Mutations in a nanobody designed against a YbaB/EbfC protein

The target is a nucleoid-associated protein of the YbaB/EbfC family, from Mycobacteriales.

Target sequence: MLAEVDEQREQLRAAAQELNSATVEVTSTDRLVRVVVNARGMLTDLHIDPLALRRHRADQLATLIRNLVERADGELTSRRNQLVTAIVQDQGPHLRDLD

Starting nanobody, numbered sequentially rather than by an antibody scheme: EVQLVESGGGLVQPGGSLRLSCAASGRISSDNSMAWYRQAPGKGRELVAGISSDGSTNYADSVKGRFTISRDNAKNTLYLQMNSLRPEDTAVYYCVALLPLSPGGRPNTIRIQDYWGQGTLVTVSS

Backbone model:
């Protein structure tokens, strides 16, 4: 019992550390725009296919990028909440679901 | 072959209520984060409400206390209950889903693809 609890705690600690160093990549539906956001919510990479510049006005593209960043940040937040929920519910074996 | 089909929009008087539905199919399940966005005439798309895979929800300040996002996992359907509607809620409402992609070239990176429905028009007018 104590050995199992210690193993679960270490798995949760490792998962939290992985999330703190993780990034989230979100790609737009048409696959022409891609953003990468780090665990601090910072945009660290942005790819815009030249075709996106032909299909979108500047304001549309700006809104698209903002929405992608918002969703990327939200996804990492959601995964952190899942980890916190697993700790509170003592469900340590679910750490693999955070990948 | 992800599909999101919104319904339930229409014309309603101020103070009224509507319930929007988004039928999801393909690779979308309760394990995926989903959201409602809206676009008013002449404005950009904005987040209205989101629901994460763990069931937690978030709302734009402008709709808190009036709108409720929910999901029926058995029907694979996302809902938005809109109460106390105001003229400024007039917009096209879009259903959005976030699906994981296979791990790719960048290590330690969570890869996701967003999908948008076609939208449903809500008009709040006296």
């Amino acid at each position: 019992m104590l050995a199992e609890v210690d193993e679960q705690r270490e798995q949760l600690r490792a998962a939290a550390q992985e999330l703190n160093s993780a990034t989230v990549e979100v790609t737009s539906t048409d696959r022409l725009v891609r953003v990468v956001v780090n665990a601090r919510g910072m945009l660290t990479d942005l790819h815009i296919d030249p075709l996106a510049l032909r299909r979108h006005r500047a304001d549309q593209l700006a809104t698209l990028i903002r929405n992608l960043v918002e969703r990327a940040d939200g996804e990492l937040t959601s995964r952190r909440n899942q980890l916190v929920t697993a700790i509170v519910q003592d469900q340590g074996p679910h750490l693999r679901d955070l990948d | 072959e992800v599909q999101l089909v919104e319904s339930g929009g229409g014309l309603v008087q101020p103070g009224g209520s509507l319930r929007l539905s988004c039928a999801a199919s393909g690779r979308i399940s309760s394990d995926n984060s989903m959201a409602w966005y809206r676009q008013a005439p002449g404005k950009g798309r904005e987040l209205v409400a989101g629901i994460s895979s763990d069931g937690s929800t978030n709302y734009a300040d402008s709709v808190k206390g009036r709108f409720t996002i929910s999901r029926d996992n058995a029907k694979n359907t996302l809902y938005l209950q809109m109460n106390s509607l105001r003229p400024e809620d007039t917009a096209v409402y879009y259903c959005v889903a976030l699906l994981p992609l296979s791990p790719g070239g960048r290590p330690n990176t969570i890869r996701i693809q967003d999908y948008w429905g076609q939208g449903t028009l809500v008009t709040v007018s006296s």

Nothing here is measured experimentally; all structures and effects on binding are computational predictions.

The first trial changes the nanobody's Asp54 to Gly in CDR2, where the aspartate rests against Gln82 on a target helix. Predicted binding is essentially unchanged, so the starting design remains the running best. Glycine only grazes Gln82, which suggests that the aspartate's contact contributes little.

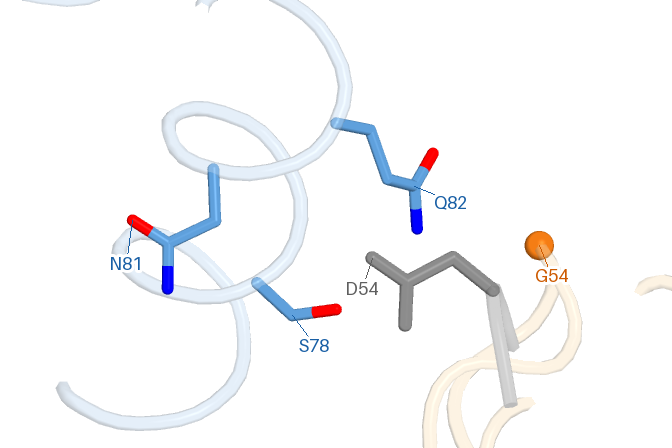
Asp54 to Gly, with the old side chain in gray, the new residue in orange, and target Ser78, Asn81 and Gln82 in blue. The close-ups each come from a single predicted structure, whose polar contacts are dashed; the text counts only contacts that most of the models share.

Trial 2 changes Asp114 to Lys in CDR3. The aspartate forms a salt bridge with target Arg71 and lies against target Leu68, while its backbone hydrogen-bonds to target Thr27 and Thr29. The mutation is predicted to be severely damaging and is dropped. The model finds no reliable placement for this variant, plausibly because a long, positive side chain now faces the arginine that the aspartate attracted.

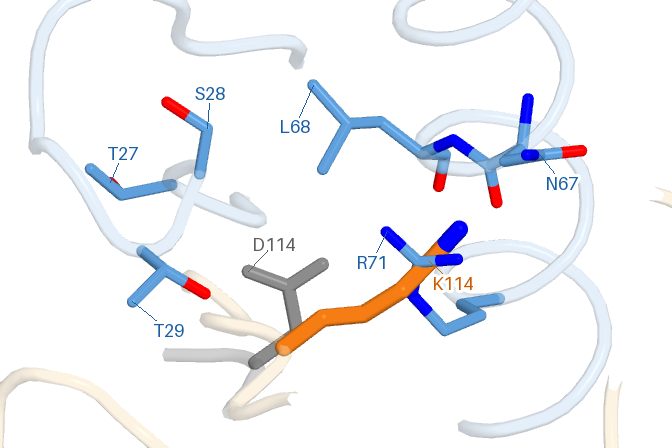
Asp114 to Lys, overlaid on the earlier pose, with target Thr27, Thr29, Leu68 and Arg71.

In trial 3, Ser53 to His replaces a CDR2 residue that hydrogen-bonds to target Gln82. The change is predicted to be tolerated, without displacing the running best. Histidine keeps that bond and adds one to target Ser78. Elsewhere, nanobody Gln113 gains a hydrogen bond to the backbone of target Thr29, and nanobody Arg106 gains a salt bridge with target Glu25 but approaches the like charge of target Arg34. The gains may be offset by that repulsion, or by the cost of taking polar groups out of water.

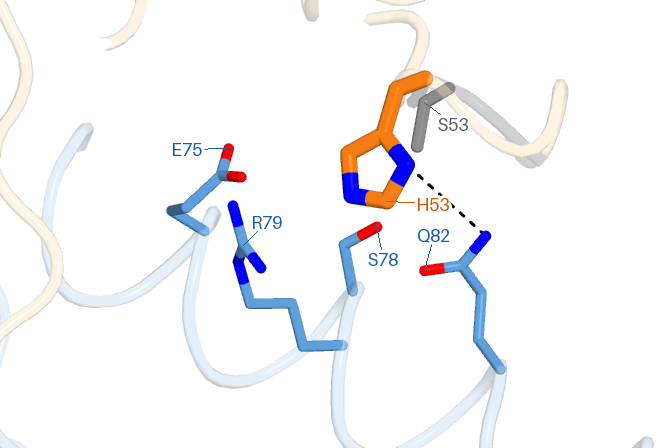
Ser53 to His, beside target Glu75, Ser78, Arg79 and Gln82.

Trial 4 changes Gln113 to Asn in CDR3. The glutamine lies against target Thr27 and hydrogen-bonds to the target backbone at Thr27 and Ser28. By the model, the variant is much less likely to bind, and it is discarded. No dependable complex emerges. Asparagine has the same amide on a chain one carbon shorter, so reach probably matters here.

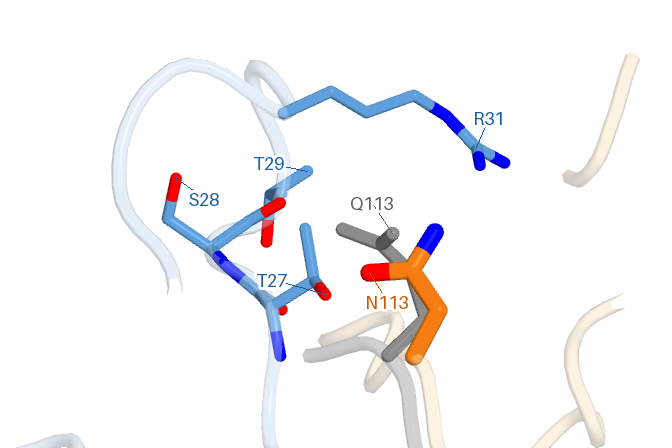
Gln113 to Asn, with target Thr27, Ser28, Thr29 and Arg31.

Trial 5 combines Thr109 to Lys and Ile110 to Thr, where CDR3 runs alongside a target strand. Thr109 hydrogen-bonds to target Thr23. Ile110 pairs its backbone with target Thr23 and Glu25 and nestles against target Val24 and Arg79. Predicted binding is greatly reduced, and neither mutation is kept. The model cannot place the nanobody with confidence. A smaller, polar residue at 110 may weaken the packing that supports the strand pairing, but the lysine could also be responsible.

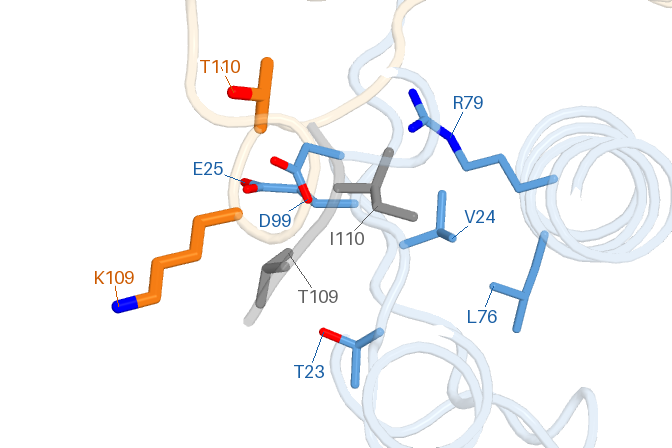
Thr109 to Lys and Ile110 to Thr, overlaid on the earlier pose, with target Thr23, Val24, Glu25 and Arg79.

Trial 6 pairs Ser53 to Gly with Asp54 to Phe, replacing two CDR2 residues that contact target Gln82. Predicted binding is improved, and this variant becomes the running best. Gly53 makes no lasting target contact, whereas Phe54 lies against target Arg79 as well as Gln82. Nanobody Asp114 also picks up contact with target Ser28. The aromatic ring probably covers the carbon-rich stems of the long helix side chains better than aspartate does. Glycine may help the loop accommodate it, and the two contributions cannot be separated.

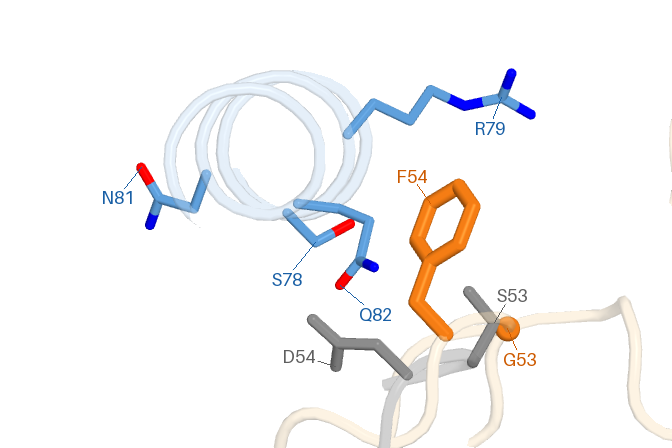
Ser53 to Gly and Asp54 to Phe, beside target Ser78, Arg79, Asn81 and Gln82.

On that background, trial 7 changes Ile112 to Met. This CDR3 residue makes backbone hydrogen bonds with target Glu25 and Thr27 and leans on target Glu75 in the neighboring helix. The mutation is predicted to be advantageous and joins Gly53 and Phe54 in the running best. Methionine has the same partners, so its own contacts do not explain the gain. Nearby, nanobody Leu98 now touches target Val26, while nanobody Asp114 gains contact with target Leu68 and backbone pairing with target Thr29. A flexible, unbranched side chain may let the loop settle more closely between strand and helix.

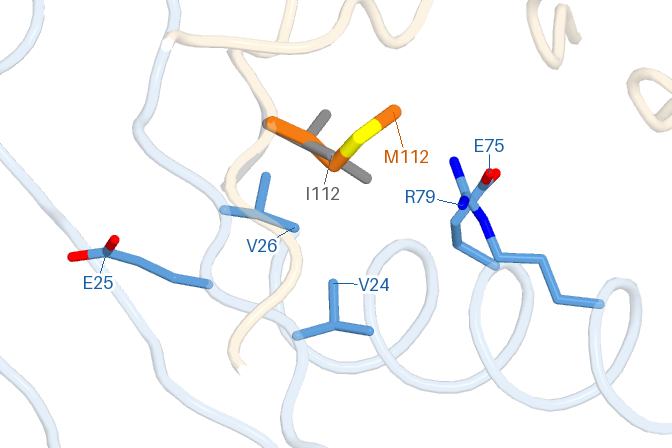
Ile112 to Met, among target Val24, Glu25, Val26, Glu75 and Arg79.

Trial 8 makes two CDR3 mutations, Asp114 to Asn and Tyr115 to His. The aspartate links the target's Thr27 to Thr29 stretch with its Leu68 and Arg71, while the tyrosine only brushes target Thr29. The pair is predicted to be highly damaging and is set aside. The bound arrangement becomes uncertain. Asparagine resembles aspartate in shape but cannot form the salt bridge with Arg71, a likely cost, although the histidine may contribute too.

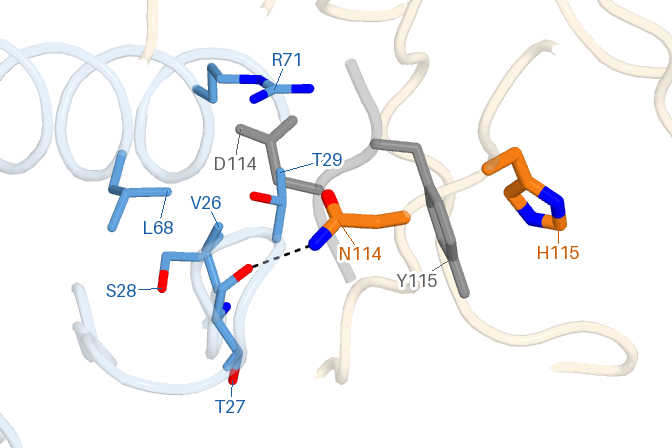
Asp114 to Asn and Tyr115 to His, with target Thr27, Thr29, Leu68 and Arg71.

In trial 9, Phe54 to Asp accompanies Asp114 to Glu. In the running best, the phenylalanine covers target Ser78, Arg79 and Gln82, and Asp114 pairs with target Arg71. The model rates this variant as less likely to bind, so the running best stands. Asp54 reaches only Gln82. Glu114 preserves the salt bridge and still hydrogen-bonds to target Thr29, but loses the backbone-to-backbone bond there and the packing against Arg71. Reduced coverage of the helix, a poorer fit of the longer acid, or both could explain the decline.

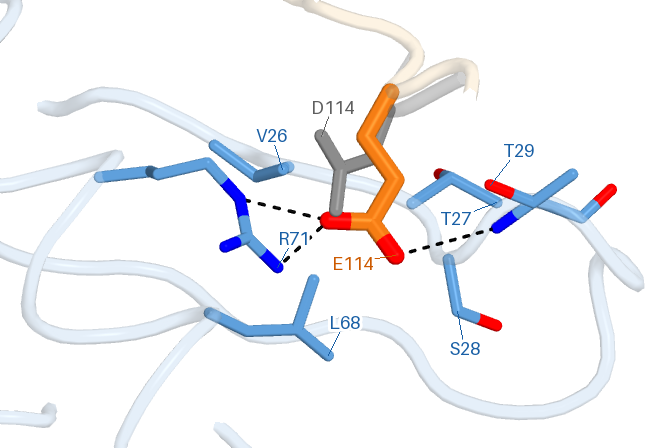
Asp114 to Glu, with target Thr27, Ser28, Thr29, Leu68 and Arg71.

Trial 10 changes Ser102 to Pro at a CDR3 position with no persistent target contact. Predicted binding stays about the same, and serine is retained. Proline also stays clear of the target, though nanobody Met112 loses its contact with target Glu75. This part of the loop apparently accepts a more constrained backbone without benefiting from it.

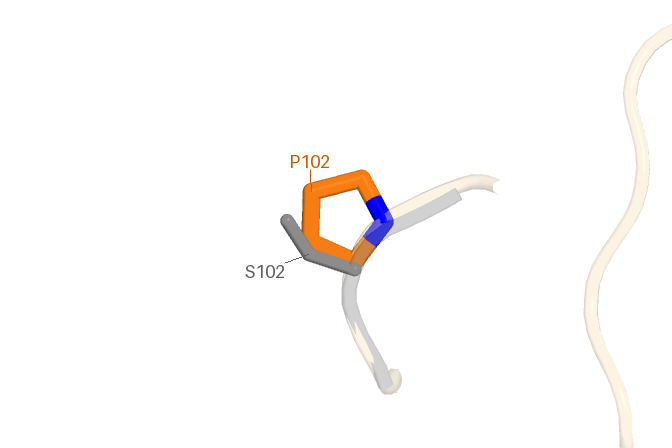
Ser102 to Pro, with no target residue near enough to draw.

Trial 11 combines Ser33 to Gly in CDR1 with Asp114 to Gln in CDR3. The serine hydrogen-bonds to target Glu75, and the aspartate bridges to target Arg71 on the same helix. Predicted binding is reduced, and the pair is dropped. Gly33 merely grazes Arg71. Gln114 keeps the backbone bonds to target Thr27 and Thr29 and the contact with target Leu68, but has no salt bridge, and nanobody Phe54 slips off target Ser78. The complex can therefore be modelled without an acid at 114, although losing either polar link to the helix may weaken it.

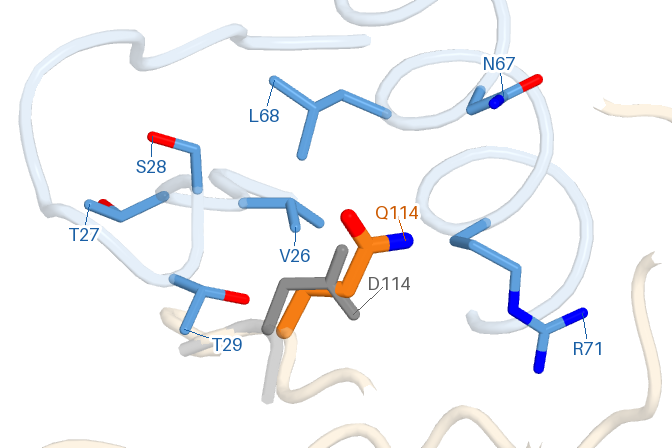
Asp114 to Gln, with target Thr27, Thr29, Leu68 and Arg71.

Trial 12 changes Ile110 to Val and Tyr115 to Asp in CDR3. The isoleucine side chain sits against target Val24 and Arg79, and the tyrosine skims target Thr29. Together the mutations sharply reduce predicted binding, and they are not carried forward. There is no trustworthy complex to inspect. Valine may underfill the space between strand and helix, or a new negative charge beside nanobody Asp114 may disturb the loop.

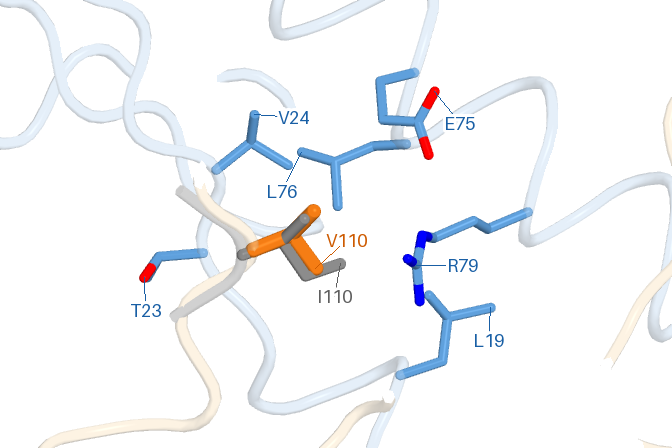
Ile110 to Val, among target Leu19, Val24, Leu76 and Arg79.

Trial 13 changes Tyr115 to Ser alone, removing the nanobody ring that lightly touches target Thr29. The mutation is predicted to be tolerated, and the running best stays as it is. Serine makes similarly faint contact, while neighboring Asp114 loses its backbone pairing with Thr29. The ring seems dispensable, so its removal alone is unlikely to explain trials 8 and 12.

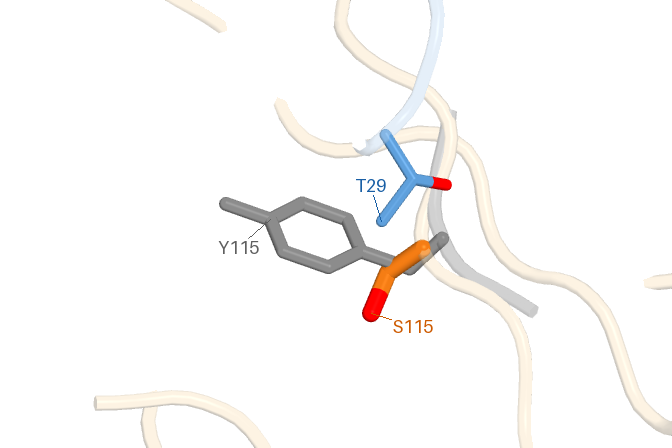
Tyr115 to Ser, near target Thr29.

In trial 14, Tyr115 to Gln puts a longer polar side chain at the same spot beside target Thr29. By the model, the variant is about as likely to bind as the running best, which keeps its tyrosine. Glutamine hardly reaches Thr29 either. Packing is lost between nanobody Gln113 and target Thr27, and between nanobody Asp114 and target Ser28, at no evident cost. The side chain at 115 again appears peripheral.

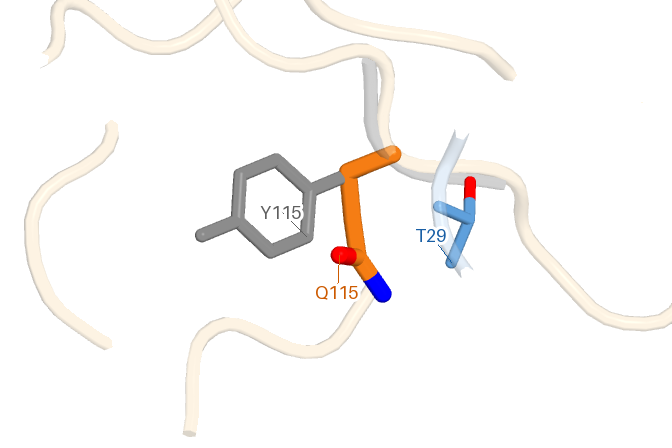
Tyr115 to Gln, near target Thr29.

Trial 15 changes Leu101 to Gln, at a CDR3 position in glancing contact with target Thr27. Predicted binding is greatly reduced, and leucine stays. The model no longer settles on a binding arrangement, which so slight a contact does not explain. One possibility is that the hydrophobic leucine supports the shape of CDR3 itself, a role that a polar amide would fill poorly.

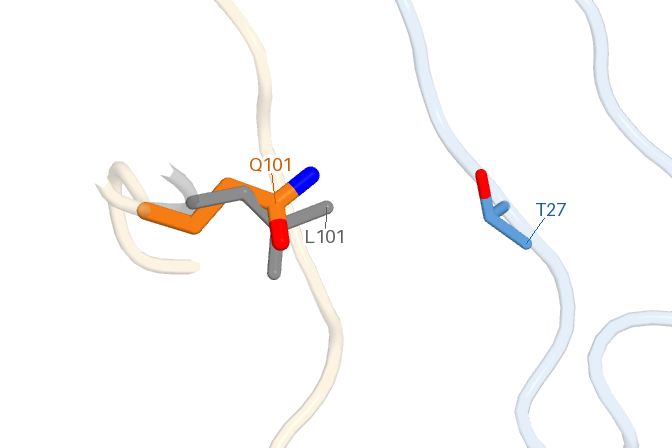
Leu101 to Gln, near target Thr27.

Trial 16 pairs Asn108 to Lys with Ile110 to Arg in CDR3. The asparagine hydrogen-bonds to target Glu18, Ser21 and Thr23 and touches target Ala22, where a helix gives way to the strand. The isoleucine rests against target Val24 and Arg79. This variant is far less likely to bind, by the model, and is discarded. Its position on the target is unresolved. Lysine cannot both donate and accept hydrogen bonds as asparagine does, and arginine would bring bulk and positive charge close to target Arg79. Either might be enough.

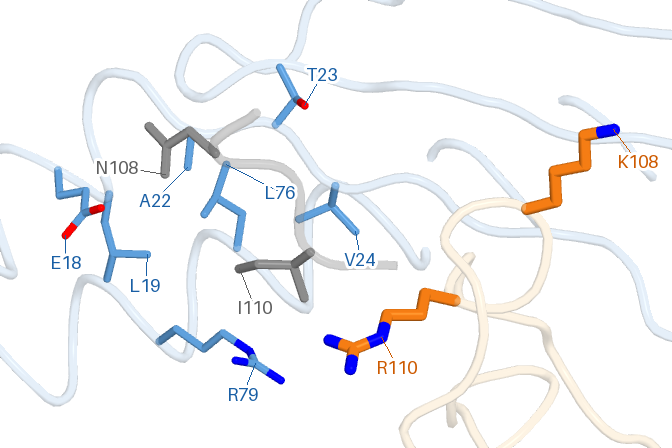
Asn108 to Lys and Ile110 to Arg, overlaid on the earlier pose, with target Glu18, Ala22, Thr23, Val24 and Arg79.

Trial 17 combines Ser52 to His in CDR2 with Met112 to Gln in CDR3. The serine scarcely contacts target Ser78, while the methionine pairs with the target backbone at Glu25 and Thr27 and lies against target Glu75. The combination is predicted to be very damaging and is not kept. The nanobody now docks differently, with His52 against target Ser28, Thr29 and Leu64. Gln112 touches target Val26 and hydrogen-bonds to the backbone of Thr27, but retains backbone pairing only with Glu25. Its amide may compete with the strand pairing, or the larger histidine may force the shift.

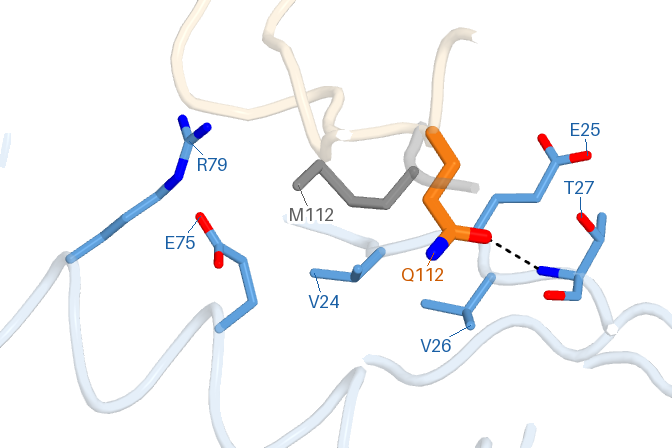
Met112 to Gln, with target Glu25, Val26, Thr27 and Glu75.

Trial 18 changes Thr109 to Asn and Met112 to Asp in CDR3. The threonine hydrogen-bonds to target Thr23, and the methionine sits between the target strand and target Glu75. Predicted binding is much reduced, leaving the running best in place. No reliable docking is found. Aspartate would plausibly be repelled by target Glu25 and Glu75 while offering little hydrophobic surface, though an effect of the asparagine cannot be excluded.

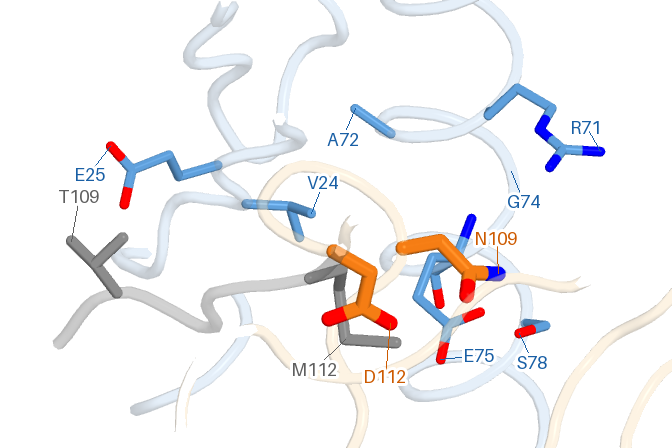
Thr109 to Asn and Met112 to Asp, overlaid on the earlier pose, with target Val24, Glu25, Arg71 and Glu75.

The best design overall comes from trial 7 and carries Ser53 to Gly, Asp54 to Phe and Ile112 to Met. Its predicted binding is greatly improved over the start, and its interface is modelled with confidence.

Final sequence: EVQLVESGGGLVQPGGSLRLSCAASGRISSDNSMAWYRQAPGKGRELVAGISGFGSTNYADSVKGRFTISRDNAKNTLYLQMNSLRPEDTAVYYCVALLPLSPGGRPNTIRMQDYWGQGTLVTVSS

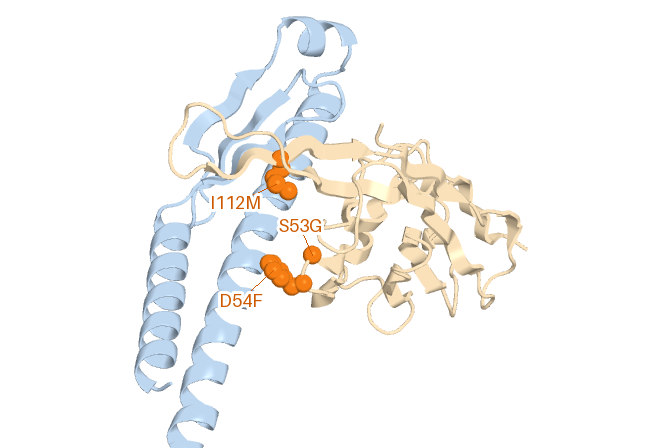
The final complex, with the target in pale blue, the nanobody in pale orange, and side chains that differ from the start as orange spheres.

The predictions favor a binder whose CDR3 backbone, at positions 108, 110, 112 and 114, pairs with the target from Thr23 to Thr29. Along that stretch they favor hydrophobic side chains facing the adjacent helix, with Ile at 110 and Met ahead of Ile at 112. The preferred polar residues are Asn108 near target Ser21, Gln113 reaching the target backbone, and Asp114 opposite target Arg71. The best design also keeps hydrogen bonds from Thr109, Ser33 and Tyr37 to target Thr23, Glu75 and Glu70, respectively, and salt bridges from the untested Arg106 and Arg111 to target Asp45 and Glu25. In CDR2, the favored combination is Gly53 with an aromatic Phe54 over target Ser78, Arg79 and Gln82.

Binder positions 102 and 115 appear to allow some variation. The predictions most clearly disfavor lysine at 114, a shorter amide at 113, and polar glutamine in place of Leu101, despite that leucine's minimal target contact. They also argue against smaller, polar or charged residues at 110, polar or acidic residues at 112, and other replacements for Asp114, although that evidence comes only from paired mutations.